Client: The site on this HicB family antitoxin from Psychrobacter mixes greasy side chains with acidic and polar ones, across helices, strands and loops. How does a nanobody cover the greasy parts without stranding polar groups away from water?

The target is: MSNLYPAKFEECFTEVEHSIGPDYHISDGFVVTFRDVPEANTQGDTFIEAAEMAQDALQTAMEFYDEDNKPRPKPSAAIHGDVMIDINSEVQSD

The starting nanobody is: QVQLVETGGGLVQPGGSLRLSCAASGFNIKDHIMGWARQVPGKGLEWVSYIVTENVFSYQDSVKGRFTISRDNAKSTVYLQMNSLKPEDTAVYYCATSDDYGPFTYENASWGQGTQVTVSS

Co-folded model of the target and the binder:
């Protein structure tokens, strides 16, 4: 069984009005979505923070499935551009 | 100040293995997205793999299951373990780092000098 879940990272932007020149956009962080575990969707201010928050959110979601005696969602196959998130490093000895 | 030095390239037979190393200095690699790209003869530069944390990473489809990216934060070193090498893996491999906005762009990455990998009989 795989402990690797595909995640999609999307950068968010905020438009900043510019008094002298054209308006521009600044980064407003990243949203991370899991098509297999949508309750673990999260965000962060940087790509690295978003990755850390996403790992924590996914781990928490899996603990809730386990506590409720429900099977964990099965990870779907990754598609182009997906980032893989491993939620169980101590079990992933193989 | 940022410096990346690749080692471990060479000539290897199809089906063989190599381990590339990227020694980093001038920054803390745990605070960066680290990765590998390659320049394949007759093709453009292409991303191979990147690592965000020990648990968050990505691979190009053509290397999944054969290549493994890892890092040792204490040694400031990133690795690419390449197994089951094929002639189409022949390329100059570059280590790269970015501190900001997701997978590298050429404009936002800092690059090493490259190391040649040749897979040939």
């Amino acid at each position: 069984m795989s402990n690797l879940y595909p995640a999609k990272f999307e950068e968010c932007f905020t438009e900043v009005e510019h008094s002298i020149g054209p308006d521009y956009h600044i980064s407003d962080g990243f949203v991370v979505t899991f098509r297999d575990v949508p309750e673990a969707n999260t965000q962060g201010d940087t790509f690295i923070e978003a990755a850390e928050m996403a790992q924590d959110a996914l781990q928490t979601a899996m603990e809730f499935y386990d506590e409720d005696n429900k099977p964990r969602p099965k990870p779907s196959a990754a598609i182009h551009g997906d980032v893989m998130i491993d939620i169980n490093s101590e079990v992933q000895s193989d | 100040q940022v410096q990346l030095v690749e080692t471990g390239g060479g000539l290897v037979q199809p089906g063989g293995s190599l381990r590339l190393s990227c020694a980093a200095s001038g920054f803390n690699i745990k605070d960066h997205i680290m990765g590998w790209a390659r320049q394949v003869p007759g093709k453009g530069l292409e991303w191979v793999s990147y690592i965000v944390t020990e648990n968050v990473f990505s691979y190009q489809d053509s290397v999944k299951g054969r290549f493994t990216i890892s890092r040792d934060n204490a040694k400031s070193t990133v690795y690419l373990q390449m197994n089951s090498l094929k002639p189409e893996d022949t390329a100059v491999y570059y280590c790269a780092t970015s501190d900001d906005y997701g997978p590298f762009t050429y404009e936002n990455a800092s690059w090493g000098q490259g190391t040649q990998v040749t897979v040939s009989s």

Consultant: At the start, its CDR2 loop pairs backbone to backbone with a target strand, while side chains from all three CDRs rest against a neighbouring helix. Every structure and outcome here is a computer prediction, unconfirmed by experiment. Numbering is sequential along each chain, with no antibody scheme.

Client: Take D100V in CDR3, where Asp100 only grazes the target's Phe47. Is this mutant predicted to bind more strongly?

Consultant: No, it is predicted to be weaker. Val100 finds no lasting contact, so its hydrophobic surface apparently goes unused. The contacts don't explain the loss itself.

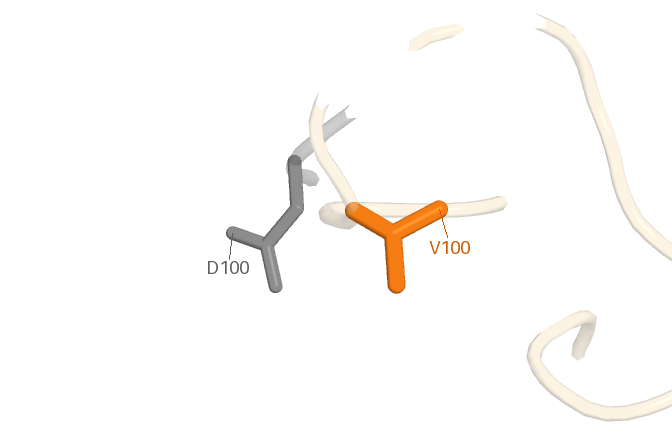
D100V, with no target residue near enough to draw; close-ups show the old side chain in gray, the new in orange and target residues in blue. In every panel, a dashed line is a polar contact in that particular model; some don't hold up in repeat predictions, and the text doesn't count them.

Client: Gly102, also in CDR3, brushes the target's Phe30 and Phe47. Is the effect of G102Y positive, negative or null?

Consultant: Null for predicted affinity, so the working design stays. Tyr102 lies against both rings, and new contacts appear in CDR2, including a hydrogen bond from Thr53 to the target's Gln55. Extra contact evidently need not bring a gain.

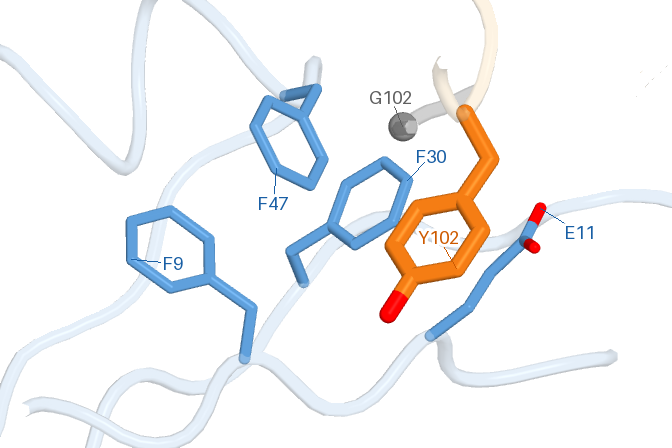
G102Y with target Phe9, Glu11, Phe30 and Phe47.

Client: Would G102Q, at that same lightly touching glycine, be preferred over the working design?

Consultant: No, neither is predicted to bind better. Gln102 just reaches the target's Glu11. The position seems to have room for aromatic or polar side chains without depending on either.

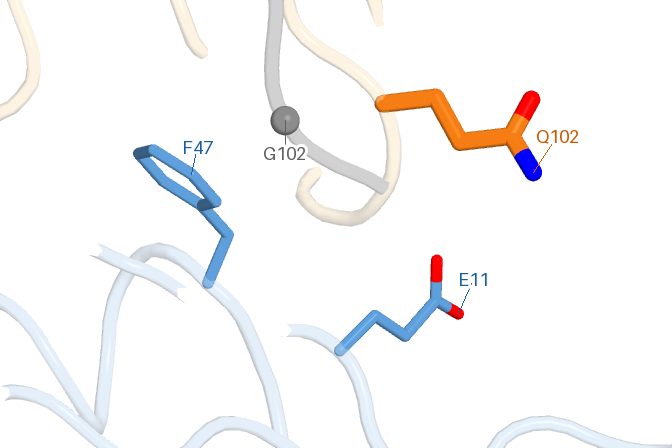
G102Q with target Glu11 and Phe47.

Client: Phe57 in CDR2 rests on the target's Leu4 and Met84, and their backbones hydrogen bond at Met84. Does F57T improve binding?

Consultant: No, predicted binding declines. Thr57 keeps the backbone bond but loses the packing, and the binder's Asn55 loses its hydrogen bond to the target's Gln55. Threonine is probably too short to cover that hydrophobic patch.

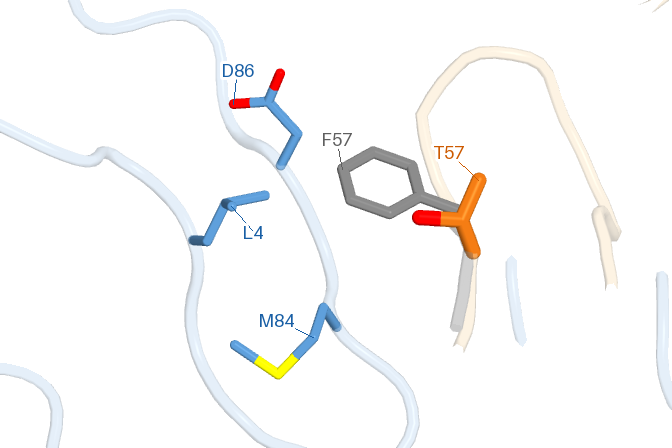
F57T with target Leu4, Met84 and Asp86.

Client: Consider F57Y, S58M and Y101V together. Besides Phe57's contacts, Ser58 hydrogen bonds to the backbone of the target's Asp82, and Tyr101 leans on the target's Ser27. Would the complex be more or less stable?

Consultant: Less stable, by prediction. Tyr57 keeps the ring's contacts, but Met58 cannot replace the hydroxyl's bond and Val101 has no steady partner. The binder also loses the bond from Asn55 to target Gln55 and the packing of Pro103 on target Phe47. No single mutation can be blamed.

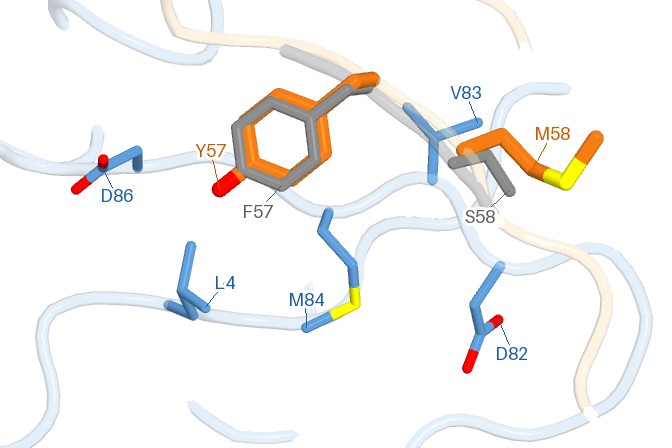
F57Y and S58M with target Leu4, Asp82, Val83, Met84 and Asp86.

Client: Which way does binding move with F57H alone, replacing the ring that covers the target's Leu4 and Met84?

Consultant: Sharply downward in the prediction, with no reliable placement of the nanobody. Histidine is smaller and more polar, and probably suits the leucine and methionine surface poorly.

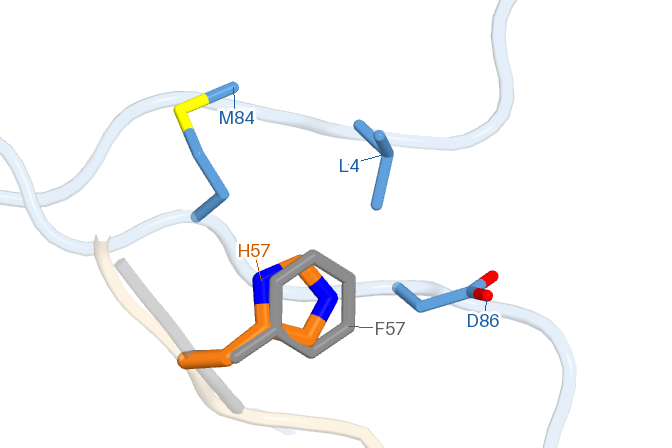
F57H with target Leu4, Met84 and Asp86.

Client: Pro103 in CDR3 sits against the target's Phe47. Is P103V a stronger binder?

Consultant: No, it is predicted to be far weaker, and its binding position is uncertain. Valine is hydrophobic too, so proline may matter for its ring, which both restrains the loop and fits against an aromatic face.

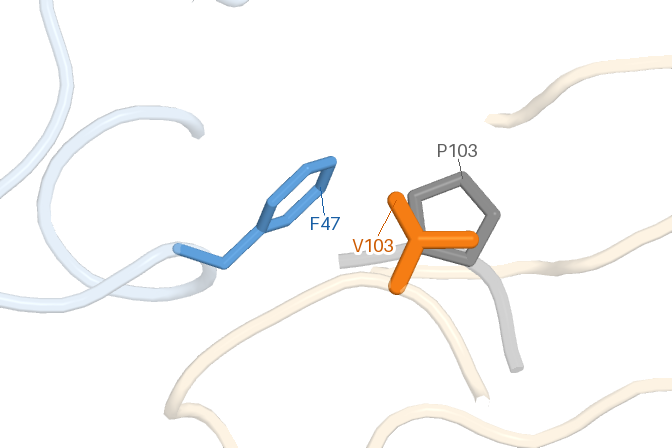
P103V with target Phe47.

Client: Val52 in CDR2 nestles among Phe47, Ile48 and Ala51 of the target helix. What is the effect of V52P?

Consultant: Negative for predicted affinity. Pro52 retains only Phe47. Binder Ser58 and Asp61 gain contacts with target Val83 and His80, but Asn55's side-chain bond and Pro103's packing disappear. Proline probably fills the space less well and may shift the loop.

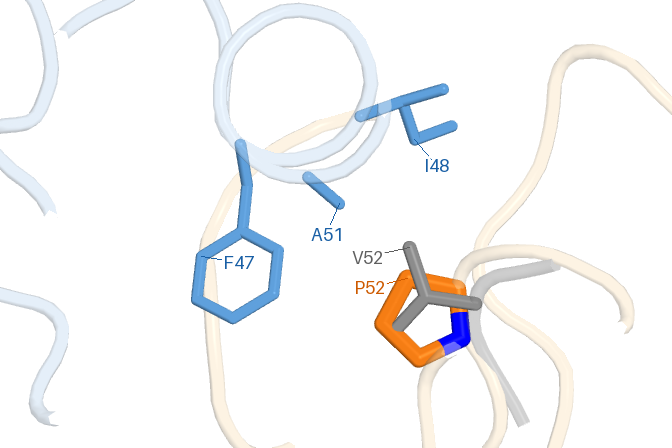
V52P with target Phe47, Ile48 and Ala51.

Client: Now N55R, S98D and G102Y together. Asn55 in CDR2 hydrogen bonds to the target's Gln55, packs against it and Asp86, and pairs with Asp86's backbone. Ser98 in CDR3 has no steady partner, and Gly102 skims target Phe30 and Phe47. Would this mutant be preferred?

Consultant: Yes, it is predicted to bind better, and all three mutations enter the working design. Arg55 keeps the packing and pairing and adds a bond to Asp86's backbone. Thr53 now bonds to target Gln55, Phe57 reaches target Asp86, and Tyr102 rests on target Phe30, while Asp98 stays out of contact. Arginine plausibly suits this acidic region, but although G102Y alone was neutral, the credit can't be assigned.

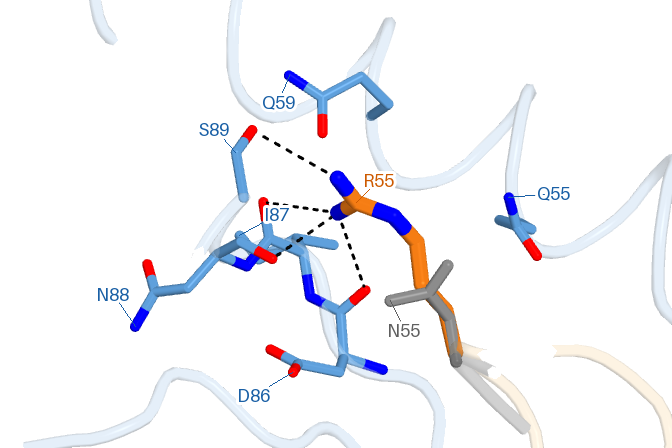
N55R with target Gln55, Gln59, Asp86, Ile87, Asn88 and Ser89.

Client: What about T53S, R55S and S58A? Thr53 bonds to the target's Gln55, Arg55 engages Gln55 and Asp86, and Ser58 bonds to Asp82's backbone. Does binding improve?

Consultant: No, predicted binding declines steeply. Ser53 loses contact, Ser55 keeps only the Gln55 packing and backbone pairing, and Ala58 has no hydroxyl to offer. Tyr101 leaves target Phe30, though Asp100 gains packing on target Thr46 and Ile48. Losing several polar links together is a likely cause.

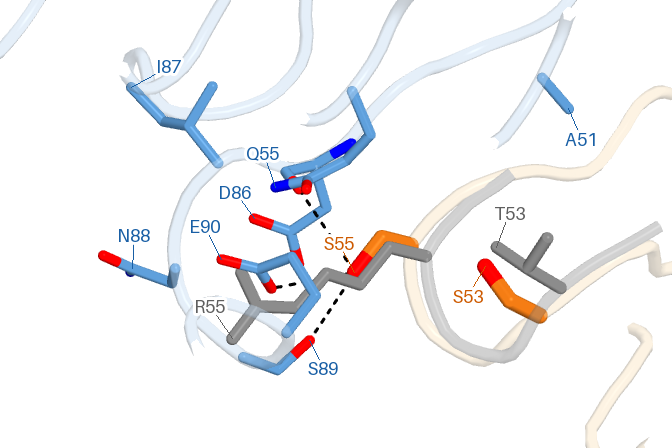
R55S and T53S with target Ala51, Gln55, Asp86, Ile87 and Asn88.

Client: If R55I alone replaced the arginine lying against the target's Gln55 and Asp86, would the complex be more or less stable?

Consultant: Much less stable, as modelled. Ile55 keeps the backbone pairing and even adds packing on target Ile85 and Val91, but the extra bond to Asp86 goes. CDR3 contacts also shift, with Pro103 leaving target Phe47. A greasy, branched side chain probably serves these polar neighbours badly.

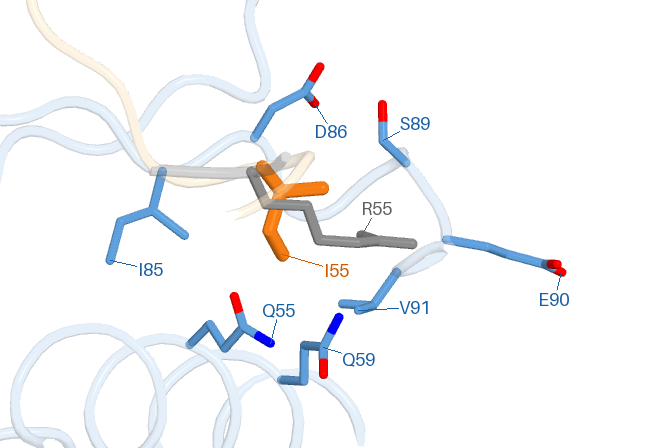
R55I with target Gln55, Gln59, Ile85, Asp86 and Val91.

Client: Phe57 now covers the target's Leu4, Met84 and Asp86. Which way does binding move with F57W?

Consultant: Far downward in the prediction, which settles on no dependable pose. Tryptophan may be too bulky. Given the threonine and histidine mutants, the patch seems to need a nonpolar ring of about phenylalanine's size.

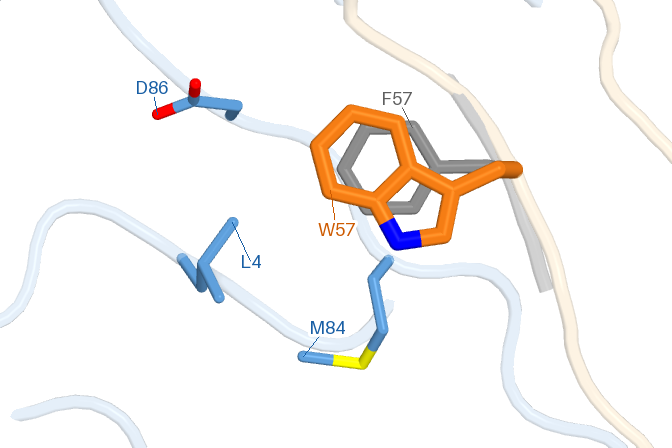
F57W with target Leu4, Met84 and Asp86.

Client: Next door, Val56 touches the target's Ala51 and Ile85. Is V56E a stronger binder?

Consultant: No, it is predicted to be much weaker, with no trustworthy arrangement of the complex. Glutamate would probably bury a charge between the target's helix and strand, losing its water in a nonpolar space.

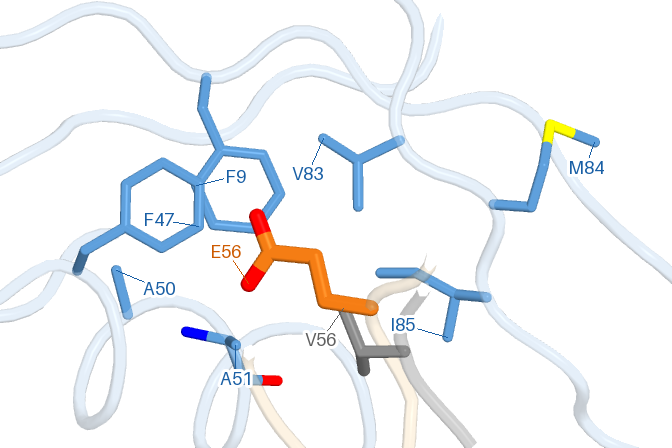
V56E laid onto the working design's pose, with target Phe9, Phe47, Ala51, Val83 and Ile85.

Client: Back to Val52, among the target's Phe47, Ile48 and Ala51. Is the effect of V52T positive, negative or null?

Consultant: Strongly negative for predicted affinity, and the pose becomes uncertain. Threonine has nearly valine's shape but swaps a methyl for a hydroxyl. With the proline result, that suggests a need for both fit and nonpolar character.

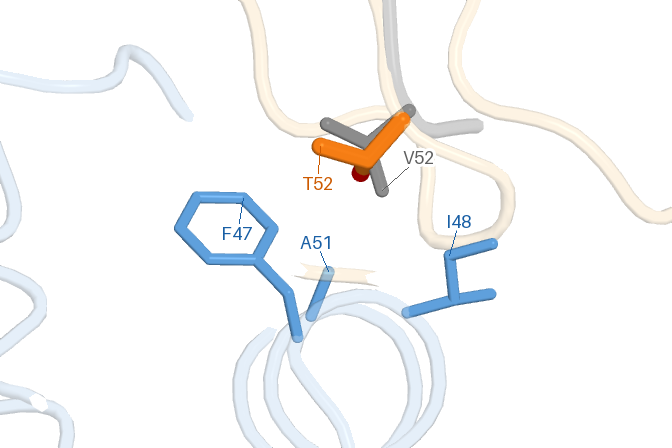
V52T laid onto the working design's pose, with target Phe47, Ile48 and Ala51.

Client: Tyr101 currently rests on the target's Phe30 and Thr46. Would Y101G be preferred over the working design?

Consultant: Yes, it is predicted to bind better, and it is carried forward. Gly101 only skims target Phe30 and Phe47, so added contact is not the explanation. Glycine may relieve crowding beside the binder's Tyr102 or allow a backbone shape that other residues resist.

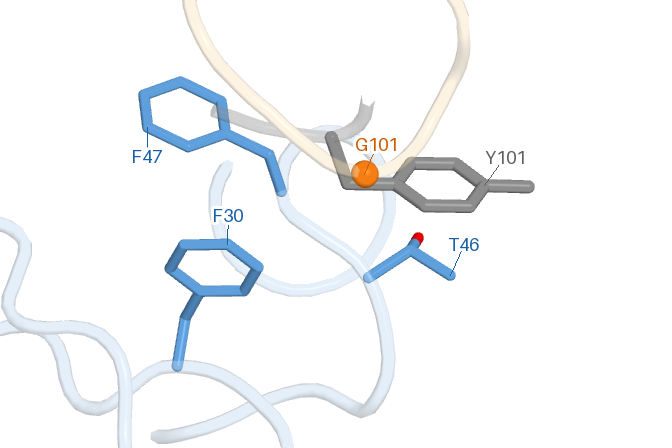
Y101G with target Phe30, Thr46 and Phe47.

Client: Ser58 bonds to the backbone of the target's Asp82 and touches Val83. Does S58K improve binding?

Consultant: No, predicted binding declines. Lys58 still touches Val83 but bonds to the backbone of target Gly81 instead, while Tyr102 gains a bond to target Ser27. A short hydroxyl may hold this spot better than a long, flexible chain, consistent with the combined mutants carrying methionine or alanine here.

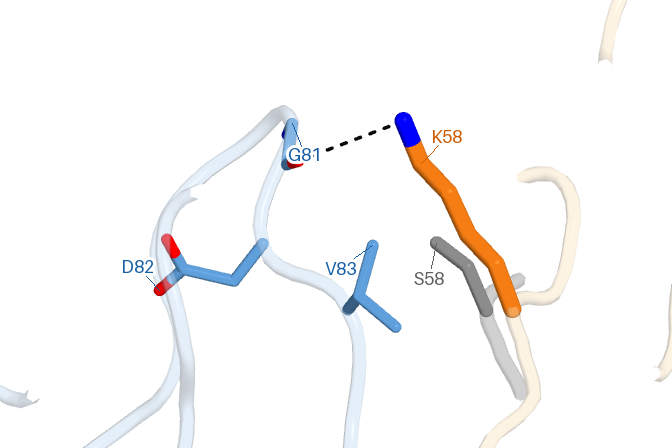
S58K with target Gly81, Asp82 and Val83.

Client: Arg55 still packs on the target's Gln55 and Asp86 and pairs with Asp86's backbone. Would R55F make the complex more or less stable?

Consultant: Less stable, by prediction. Phe55 preserves those contacts, and Asp100 and Tyr102 gain contacts with target Phe47, but Thr53 loses its bond to target Gln55. As with isoleucine, packing apparently cannot replace a long, positively charged side chain here.

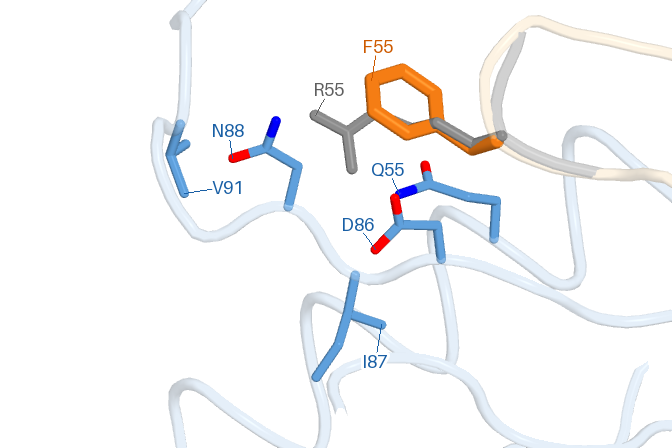
R55F with target Gln55, Asp86, Ile87, Asn88 and Val91.

Client: Take V52Y, D100E and P103L together. Val52 sits among the target's Phe47, Ile48 and Ala51, Asp100 has no steady contact, and Pro103 lies on Phe47. Which way does binding move?

Consultant: Steeply downward in the prediction, leaving no credible pose. Tyrosine may overfill the valine's space, and leucine removes proline's restraint. Both positions were sensitive to single mutations, but the shares can't be separated here.

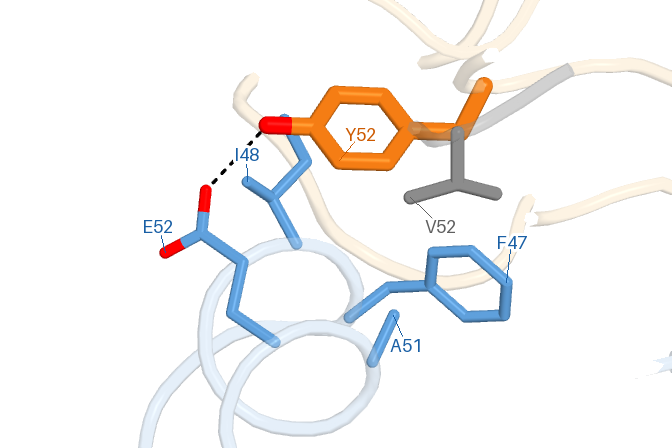
V52Y with target Phe47, Ile48, Ala51 and Glu52.

Client: Ile29 in CDR1 makes no steady contact with the target. Is I29F a stronger binder?

Consultant: Yes, it is predicted to be stronger, and it joins the working design. Phe29 stays out of contact too, so the interface doesn't explain the gain. The ring might support the loops by packing within the nanobody.

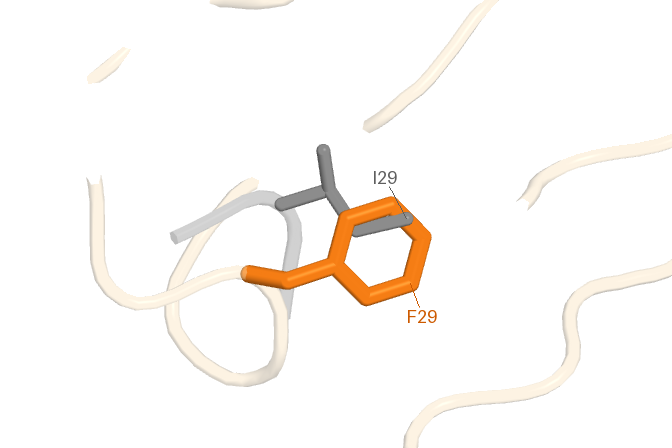
I29F, with no target residue near enough to draw.

Client: Which design comes out best overall?

Consultant: The one carrying I29F, N55R, S98D, Y101G and G102Y. It is predicted to bind far better than the start, with a confidently modelled interface.

Its sequence is: QVQLVETGGGLVQPGGSLRLSCAASGFNFKDHIMGWARQVPGKGLEWVSYIVTERVFSYQDSVKGRFTISRDNAKSTVYLQMNSLKPEDTAVYYCATDDDGYPFTYENASWGQGTQVTVSS

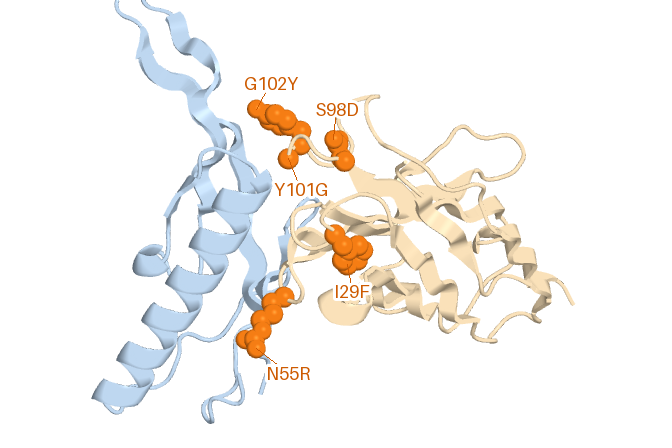
The final complex, with the target in pale blue, the binder in pale orange and the side chains that differ from the start as orange spheres.

Client: So what does this target want from a binder?

Consultant: The predictions favor a close nonpolar fit on the target helix around Phe47, Ile48 and Ala51, supplied by the binder's Ile33, Tyr50, Val52, Val56 and Pro103. Along the target strand they favor backbone pairing from binder positions 55 and 57 to Asp86 and Met84, with phenylalanine at 57 covering Leu4 and Met84.

Around that core they favor polar partners. Binder Thr53 bonds to target Gln55, Arg55 to target Asn88, Ser58 to the backbone of target Asp82, and framework Asp61 to target His80. Binder position 102 looks permissive, while glycine at 101 and phenylalanine at 29 are favored despite little or no contact.

They disfavor polarity at binder position 52, charge at 56, hydrophobic replacements for Arg55, a smaller, larger or more polar residue at 57, lysine at 58, and giving up Pro103.